Tuning an antibody against a DUF3263 protein

The target is a DUF3263 domain-containing protein from Mycobacteriales: MSSESSSHASSSAENRPMLERYDLALIEHFARWLPFGGPSAQTVFEEFGIPLETAYRRMLALTEPKVLKRVPSEHLKSLTAVAAYRVTLVRNVRRASSTRR

The starting binder is an antibody Fv: VH: QVQLVQSGAEVKKPGASVKVSCKVSGYNLKDYTLHWVRQAPGKGLEWMGGFIFRSGLAIYAQKFQGRVTMTEDTSTDTAYMELSSLRSEDTAVYYCATQSLSRPGSTPFGPWGRGTLVTVSS VL: QSALTQPPSASGSPGQSVTISCTGTSSDVGRYLSVSWYQQHPGKAPKLMIYEDSKRPSGVPDRFSGSKSGNTASLTVSGLQAEDEADYYCSSLTDSDPEVVFGTGTKVTVL

The predicted pose of the binder on its target:
Amino acid sequence: MSSESSSHASSSAENRPMLERYDLALIEHFARWLPFGGPSAQTVFEEFGIPLETAYRRMLALTEPKVLKRVPSEHLKSLTAVAAYRVTLVRNVRRASSTRR
Amino acid sequence: QVQLVQSGAEVKKPGASVKVSCKVSGYNLKDYTLHWVRQAPGKGLEWMGGFIFRSGLAIYAQKFQGRVTMTEDTSTDTAYMELSSLRSEDTAVYYCATQSLSRPGSTPFGPWGRGTLVTVSS
Amino acid sequence: QSALTQPPSASGSPGQSVTISCTGTSSDVGRYLSVSWYQQHPGKAPKLMIYEDSKRPSGVPDRFSGSKSGNTASLTVSGLQAEDEADYYCSSLTDSDPEVVFGTGTKVTVL
């Protein structure tokens, strides 16, 4: 059973996600919280119903250069601002994983 | 050490604009947000907005939306806050303050500039 | 969103303790988000005293302590000294469209 974790990693390793409607809301949520160091677990769960780690992993995927070309113009500035912080996004995925319940 | 040096006091008439500067030295601005906070004489602190140096994104308090613009000049490490359509109620000390972007959801401000007095009088 | 409400004044004699409350006027202000406390002497910029509800930055004496329960935060100044006479402000974020909110301020007088 432990050897099957690689298949779950394979499905999660898709690096070119299609944009979904909640992704645009998540982009804007992250952009609003950037001046304050990014969103907290509580605000993400309240607004999106997902764990903080999931939100940060999704934003890491959405900030891939290929995705930026497909973002509607009204959200592009926000996603570009978040993308400038990819190093911080990677760090926060690690922190969110270590603080999971 | 980090220092924030603000421009000098200003006297303005109602209807004019003011542009206050905040020069930052002693660290890499791209790791910080610069906030603007004002304090009317005898009154409390009021947040006006913040500017993220790395992205160029500004966030304004709803009360000031449409009247305030926050910008930077990267060649001089200087942030600016411009407030338009001044009224006597805008008489205040205007502070800049930094915030490190190292933690989500945490908002300690510091260091602060010494403040810039803006007086709006007819 | 409503401002954070503080008592307008508090006082104590040297060596005693003073506690300042900071209460959100909406049900969620401060419940999920951390509170900071600032000290301001006349004519000077604010100085950070407490962050993340109860943490002290380097250089702040341990006689300054903070706590939070529900939507009310408290700053306690024990061993009160003359230099503690100042204005004190709490600060937090609104929780759905983040904006910084400062408390109404408390003038502490050392008798």

The site centres on a target loop running from Pro35 through Phe36 to Gly38, flanked by helices bearing Arg32, Trp33, Ala81 and Tyr85. Numbering is sequential along each chain, without a standard antibody scheme. Each variant is built on the best design so far, called the template. All structures and outcomes here are computed, so real binding may differ.

Heavy-chain P104H is predicted to hurt binding. In the template, this CDR-H3 proline rests against target Gly38. The variant cannot be placed reliably on the target, but histidine may be an awkward replacement for a compact ring so near the target backbone.

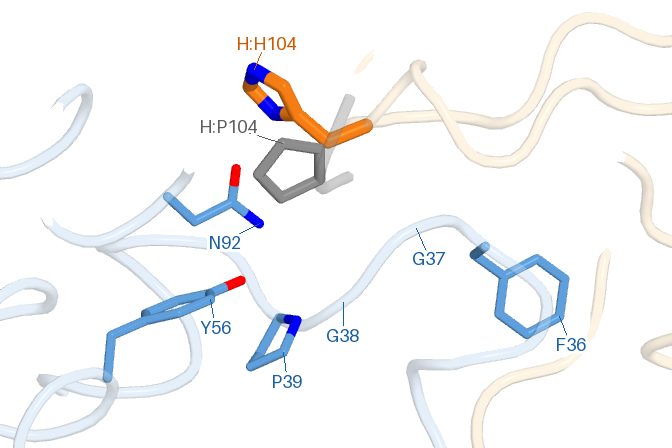
Heavy-chain P104H laid onto the template's pose, with the old side chain gray, the new one orange and target residues, including Gly38 and Asn92, blue. Here and below, any dashes link polar atoms that lie close in one sampled model; the text goes by what most predictions agree on, which may be fewer bonds.

For heavy-chain P104G, the computed verdict is an impaired binder. Glycine removes the ring that meets target Gly38, and the pose is again uncertain. Since both larger and smaller residues lose ground, proline's shape or stiffness probably matters.

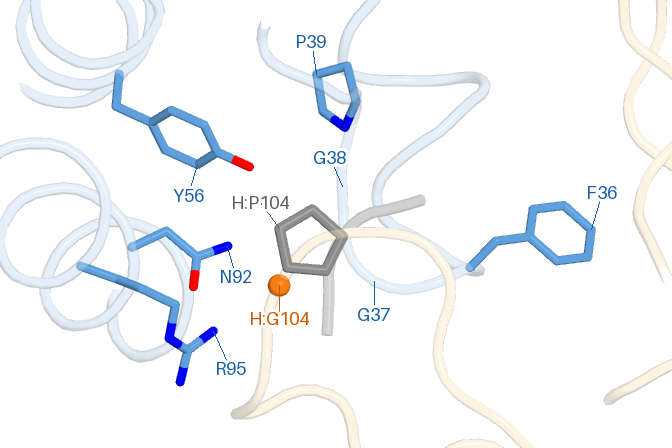
Heavy-chain P104G near target Gly37, Gly38 and Asn92.

In the light-chain D97N + P98T variant, predicted recognition is poorer than in the template. These CDR-L3 substitutions remove the charge that pairs with target Arg32 and the ring that nestles against target Arg32, Trp33 and Phe36. Either loss could be responsible, and the new contacts are unresolved.

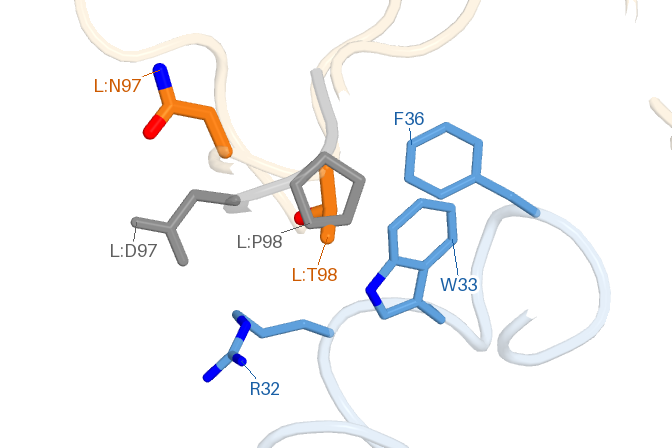
Light-chain D97N + P98T laid onto the template's pose beside target Arg32, Trp33 and Phe36.

Should the binder carry heavy-chain Q99W + light-chain P98M, its affinity is expected to fall. Both original residues touch target Phe36, and both replacements are larger. Crowding around that ring is plausible, though no dependable pose confirms it.

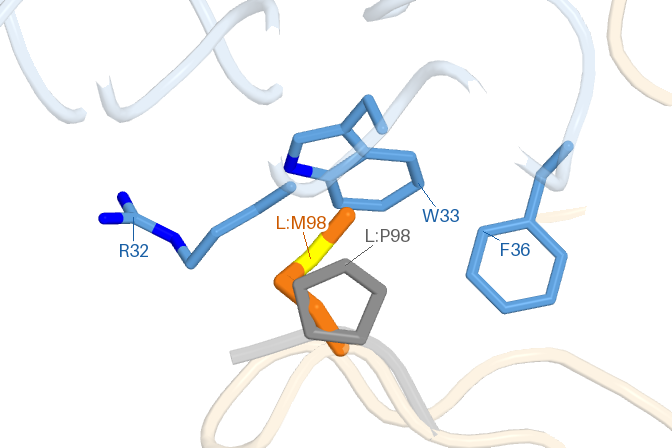
Light-chain P98M laid onto the template's pose, with target Arg32, Trp33 and Phe36.

Swap in heavy-chain S55V + light-chain P98M and the binder is modelled as weaker. Valine puts a branched, nonpolar group where the CDR-H2 serine meets target Ala81, while methionine again replaces the proline beside target Trp33 and Phe36. The geometry is unclear, and although losing that proline is a recurring suspect, it has not been changed alone.

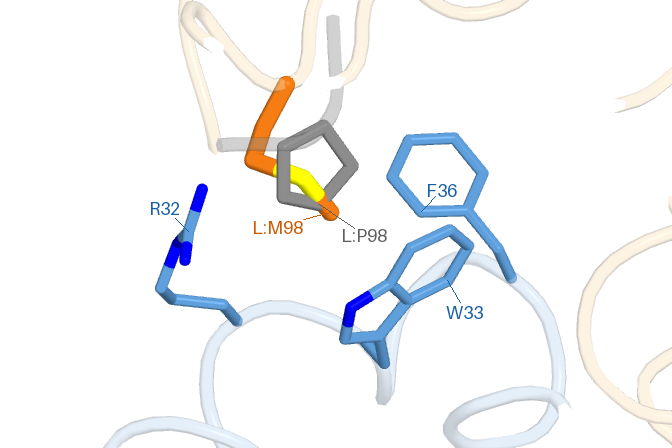
Light-chain P98M beside target Arg32, Trp33 and Phe36.

With heavy-chain I59F + G105Y, predicted engagement of the target wanes. Heavy-chain Ile59 lies against target Pro35, and heavy-chain Gly105 hydrogen-bonds, backbone to backbone, with target Phe36 and Gly38. Such a close approach may depend on glycine's small size, but the pose is unreliable and either new aromatic ring could be at fault.

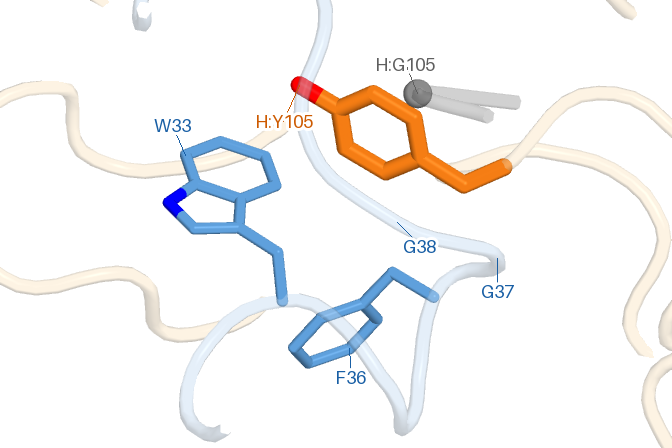
Heavy-chain G105Y laid onto the template's pose near target Phe36, Gly37 and Gly38.

Heavy-chain I59Y + L101P is predicted to neither help nor hurt binding appreciably. The original isoleucine and leucine make nonpolar contacts with target Pro35 and Tyr85, respectively. Their replacements cannot be located with confidence, so the tie is unexplained. The starting design remains the template.

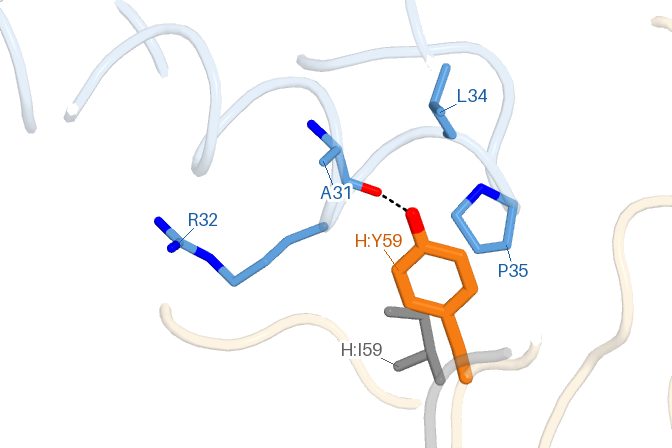
Heavy-chain I59Y near target Arg32, Leu34 and Pro35.

For heavy-chain Q99H, the computed verdict is a greatly improved binder. Like glutamine, this CDR-H3 histidine sits against target Phe36. Its flat, modestly sized ring may fit the phenyl group better, whereas the tryptophan tried earlier alongside another substitution may be too large.

The surroundings adjust too. Heavy-chain His35 now touches target Pro35 and hydrogen-bonds to its backbone, and heavy-chain Leu101 reaches target Thr88, while heavy-chain Arg54 lets go of target Ala84 and Tyr85. This variant becomes the template.

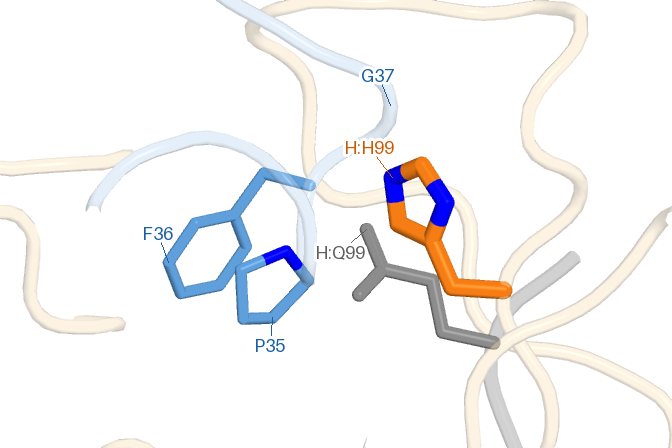
Heavy-chain Q99H with target Pro35, Phe36 and Gly37.

In the light-chain T94S variant, modelled recognition is poorer than in the new template. Serine keeps threonine's hydroxyl and drops its methyl group. Both only graze target Trp33, so the contacts do not account for the decline.

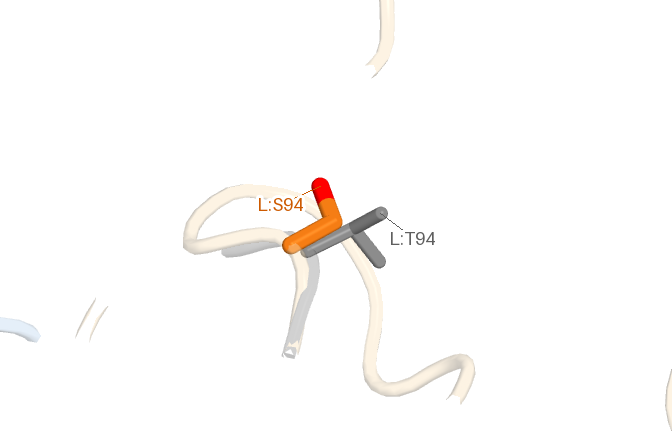
Light-chain T94S, with no target residue close enough to be drawn.

If the binder carries heavy-chain S55L + L101Y, its expected affinity falls sharply. In the template, the serine adjoins target Ala81 and the leucine lies against target Tyr85 and Thr88. Added bulk may be hard to accommodate along this helix, although no trustworthy pose shows where the trouble lies.

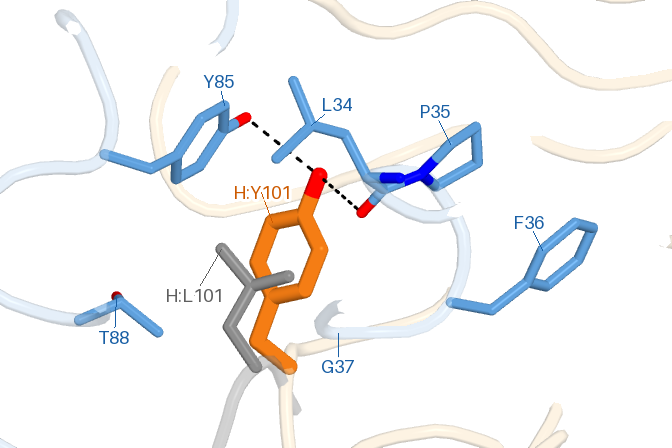
Heavy-chain L101Y near target Pro35, Tyr85 and Thr88.

Swap in heavy-chain F53L + L101Y and the prediction is a weaker binder. Heavy-chain Phe53 has a backbone hydrogen bond to target Tyr85, which heavy-chain Leu101 also touches, but neither replacement keeps a consistent hold on the target. The tyrosine shared with the previous variant may be a poor fit, though neither variant isolates it.

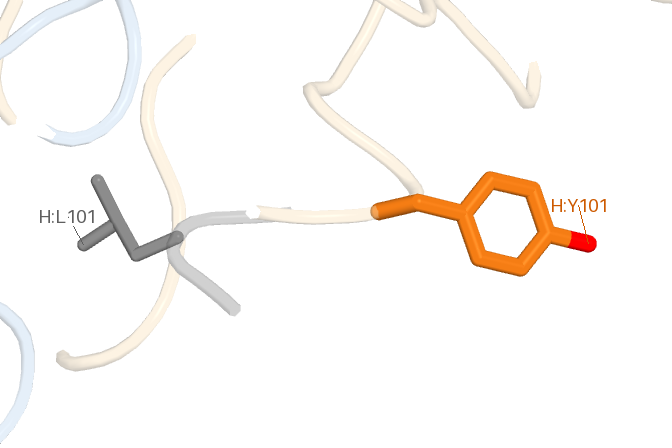
Heavy-chain L101Y with the template laid onto the variant's pose, and no target residue near enough to be drawn.

With heavy-chain K30R + L57F, predicted engagement stays about the same. The CDR-H1 lysine only brushes target Tyr85 and Thr88, whereas arginine hydrogen-bonds to the backbone of target Ala84. In CDR-H2, phenylalanine keeps leucine's contacts with target Ala31 and Ala81 but loses target Lys77.

Elsewhere, heavy-chain Ile59 gains target Phe36 and light-chain Tyr32 gains target Glu46, while heavy-chain Pro104 parts from target Asn92. These shifts may cancel out, and the template is unchanged.

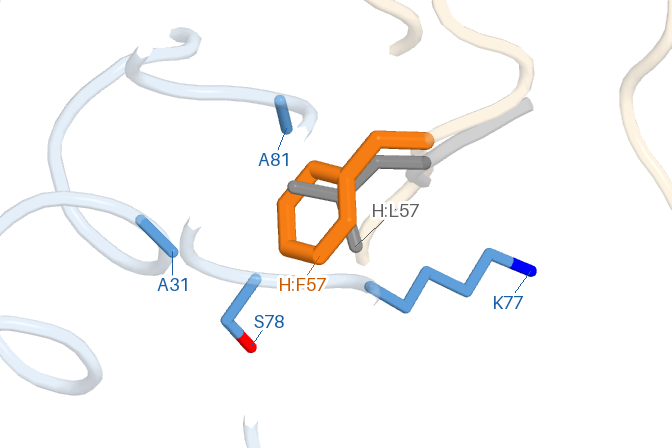
Heavy-chain L57F among target Ala31, Lys77, Ser78 and Ala81.

For heavy-chain I52Y + light-chain P98Y, the computed verdict is a severely impaired binder. The isoleucine fits among target Leu34, Pro35 and Tyr85, and the proline among target Arg32, Trp33 and Phe36. Tyrosine could overfill either spot, but the variant's placement is too uncertain to tell.

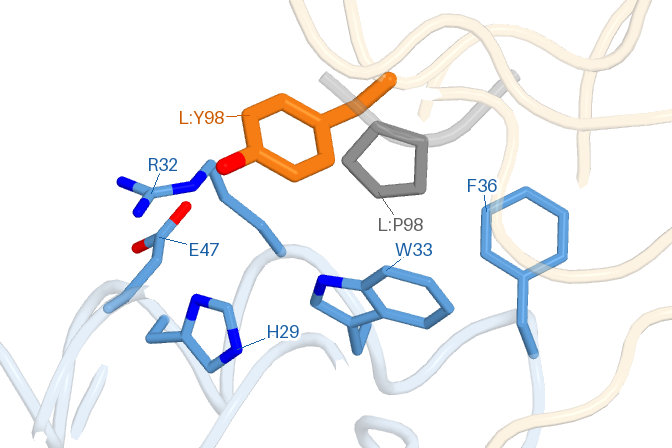
Light-chain P98Y near target Arg32, Trp33 and Phe36.

Heavy-chain T33S + light-chain L33N is predicted to help binding. In CDR-H1, serine preserves threonine's contact with target Pro35 and the hydrogen bond to its backbone, suggesting the methyl group is dispensable. In CDR-L1, a leucine that merely skims target Trp33, Ser40 and Thr43 gives way to a polar asparagine with no lasting contact.

The benefit may be indirect. Light-chain Arg31 gains a salt bridge to target Glu46, light-chain Tyr32 meets target Thr43, and heavy-chain Leu101 trades target Thr88 for Pro35. Neither substitution can be credited alone, and both enter the template.

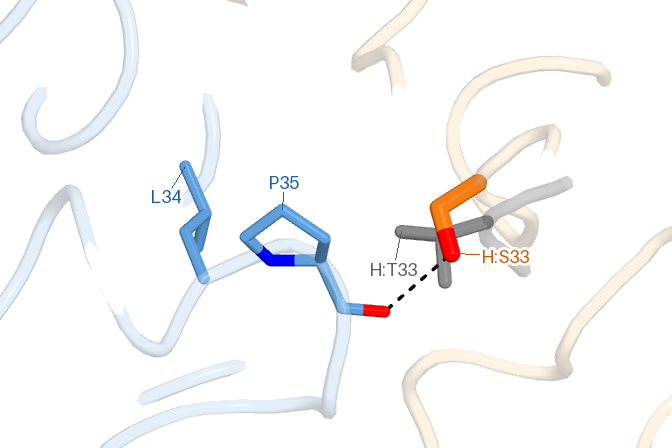
Heavy-chain T33S beside target Leu34 and Pro35.

In the heavy-chain L57K variant, predicted recognition is far poorer than in the template. Leucine covers a nonpolar patch formed by target Ala31, Leu34 and Ala81, of which lysine retains only Ala81. Together with the earlier tie involving phenylalanine, this suggests that the patch suits a hydrophobic side chain and tolerates lysine's charge poorly.

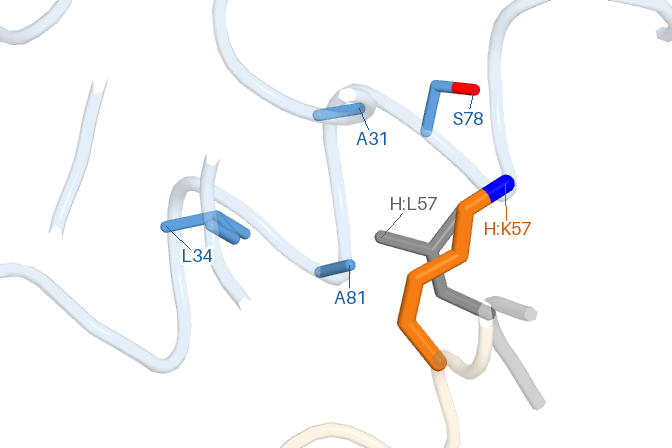
Heavy-chain L57K with target Ala31, Leu34, Ser78 and Ala81.

The best design overall carries heavy-chain T33S + Q99H and light-chain L33N. It is predicted to bind far better than the starting antibody, with moderate confidence in the modelled interface. Its sequence is: VH: QVQLVQSGAEVKKPGASVKVSCKVSGYNLKDYSLHWVRQAPGKGLEWMGGFIFRSGLAIYAQKFQGRVTMTEDTSTDTAYMELSSLRSEDTAVYYCATHSLSRPGSTPFGPWGRGTLVTVSS VL: QSALTQPPSASGSPGQSVTISCTGTSSDVGRYNSVSWYQQHPGKAPKLMIYEDSKRPSGVPDRFSGSKSGNTASLTVSGLQAEDEADYYCSSLTDSDPEVVFGTGTKVTVL

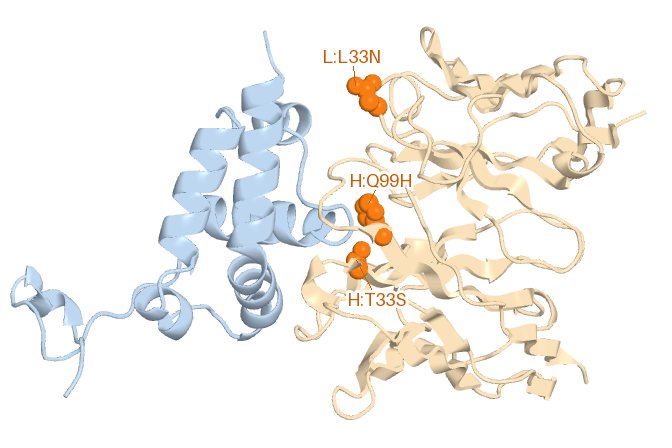
The whole complex, with the target pale blue, the binder pale orange, and heavy-chain T33S + Q99H and light-chain L33N as orange spheres.

For this target, the predictions favor a close fit around its Pro35 and Phe36. The clearest gain comes from histidine at heavy-chain 99, which surrounds target Phe36 together with heavy-chain His35 and Trp47 and light-chain Leu93 and Val100. The loop's backbone takes hydrogen bonds from a small hydroxyl-bearing residue at heavy-chain 33 and from heavy-chain His35 and Gly105, with proline preferred at heavy-chain 104.

Around that core, the predictions favor hydrophobic side chains at heavy-chain 52, 57 and 101, and charged partners for target Arg32 and Glu46. In the final model these partners are light-chain Glu99 and Arg31, and the glutamate also takes over the contacts first made by light-chain Pro98, so that loop's exact placement deserves caution. Single substitutions argue against lysine at heavy-chain 57, histidine or glycine at heavy-chain 104, and serine at light-chain 94. Paired substitutions warn, less firmly, against replacing light-chain Pro98, putting tryptophan at heavy-chain 99, or adding bulk at heavy-chain 52, 55, 101 and 105.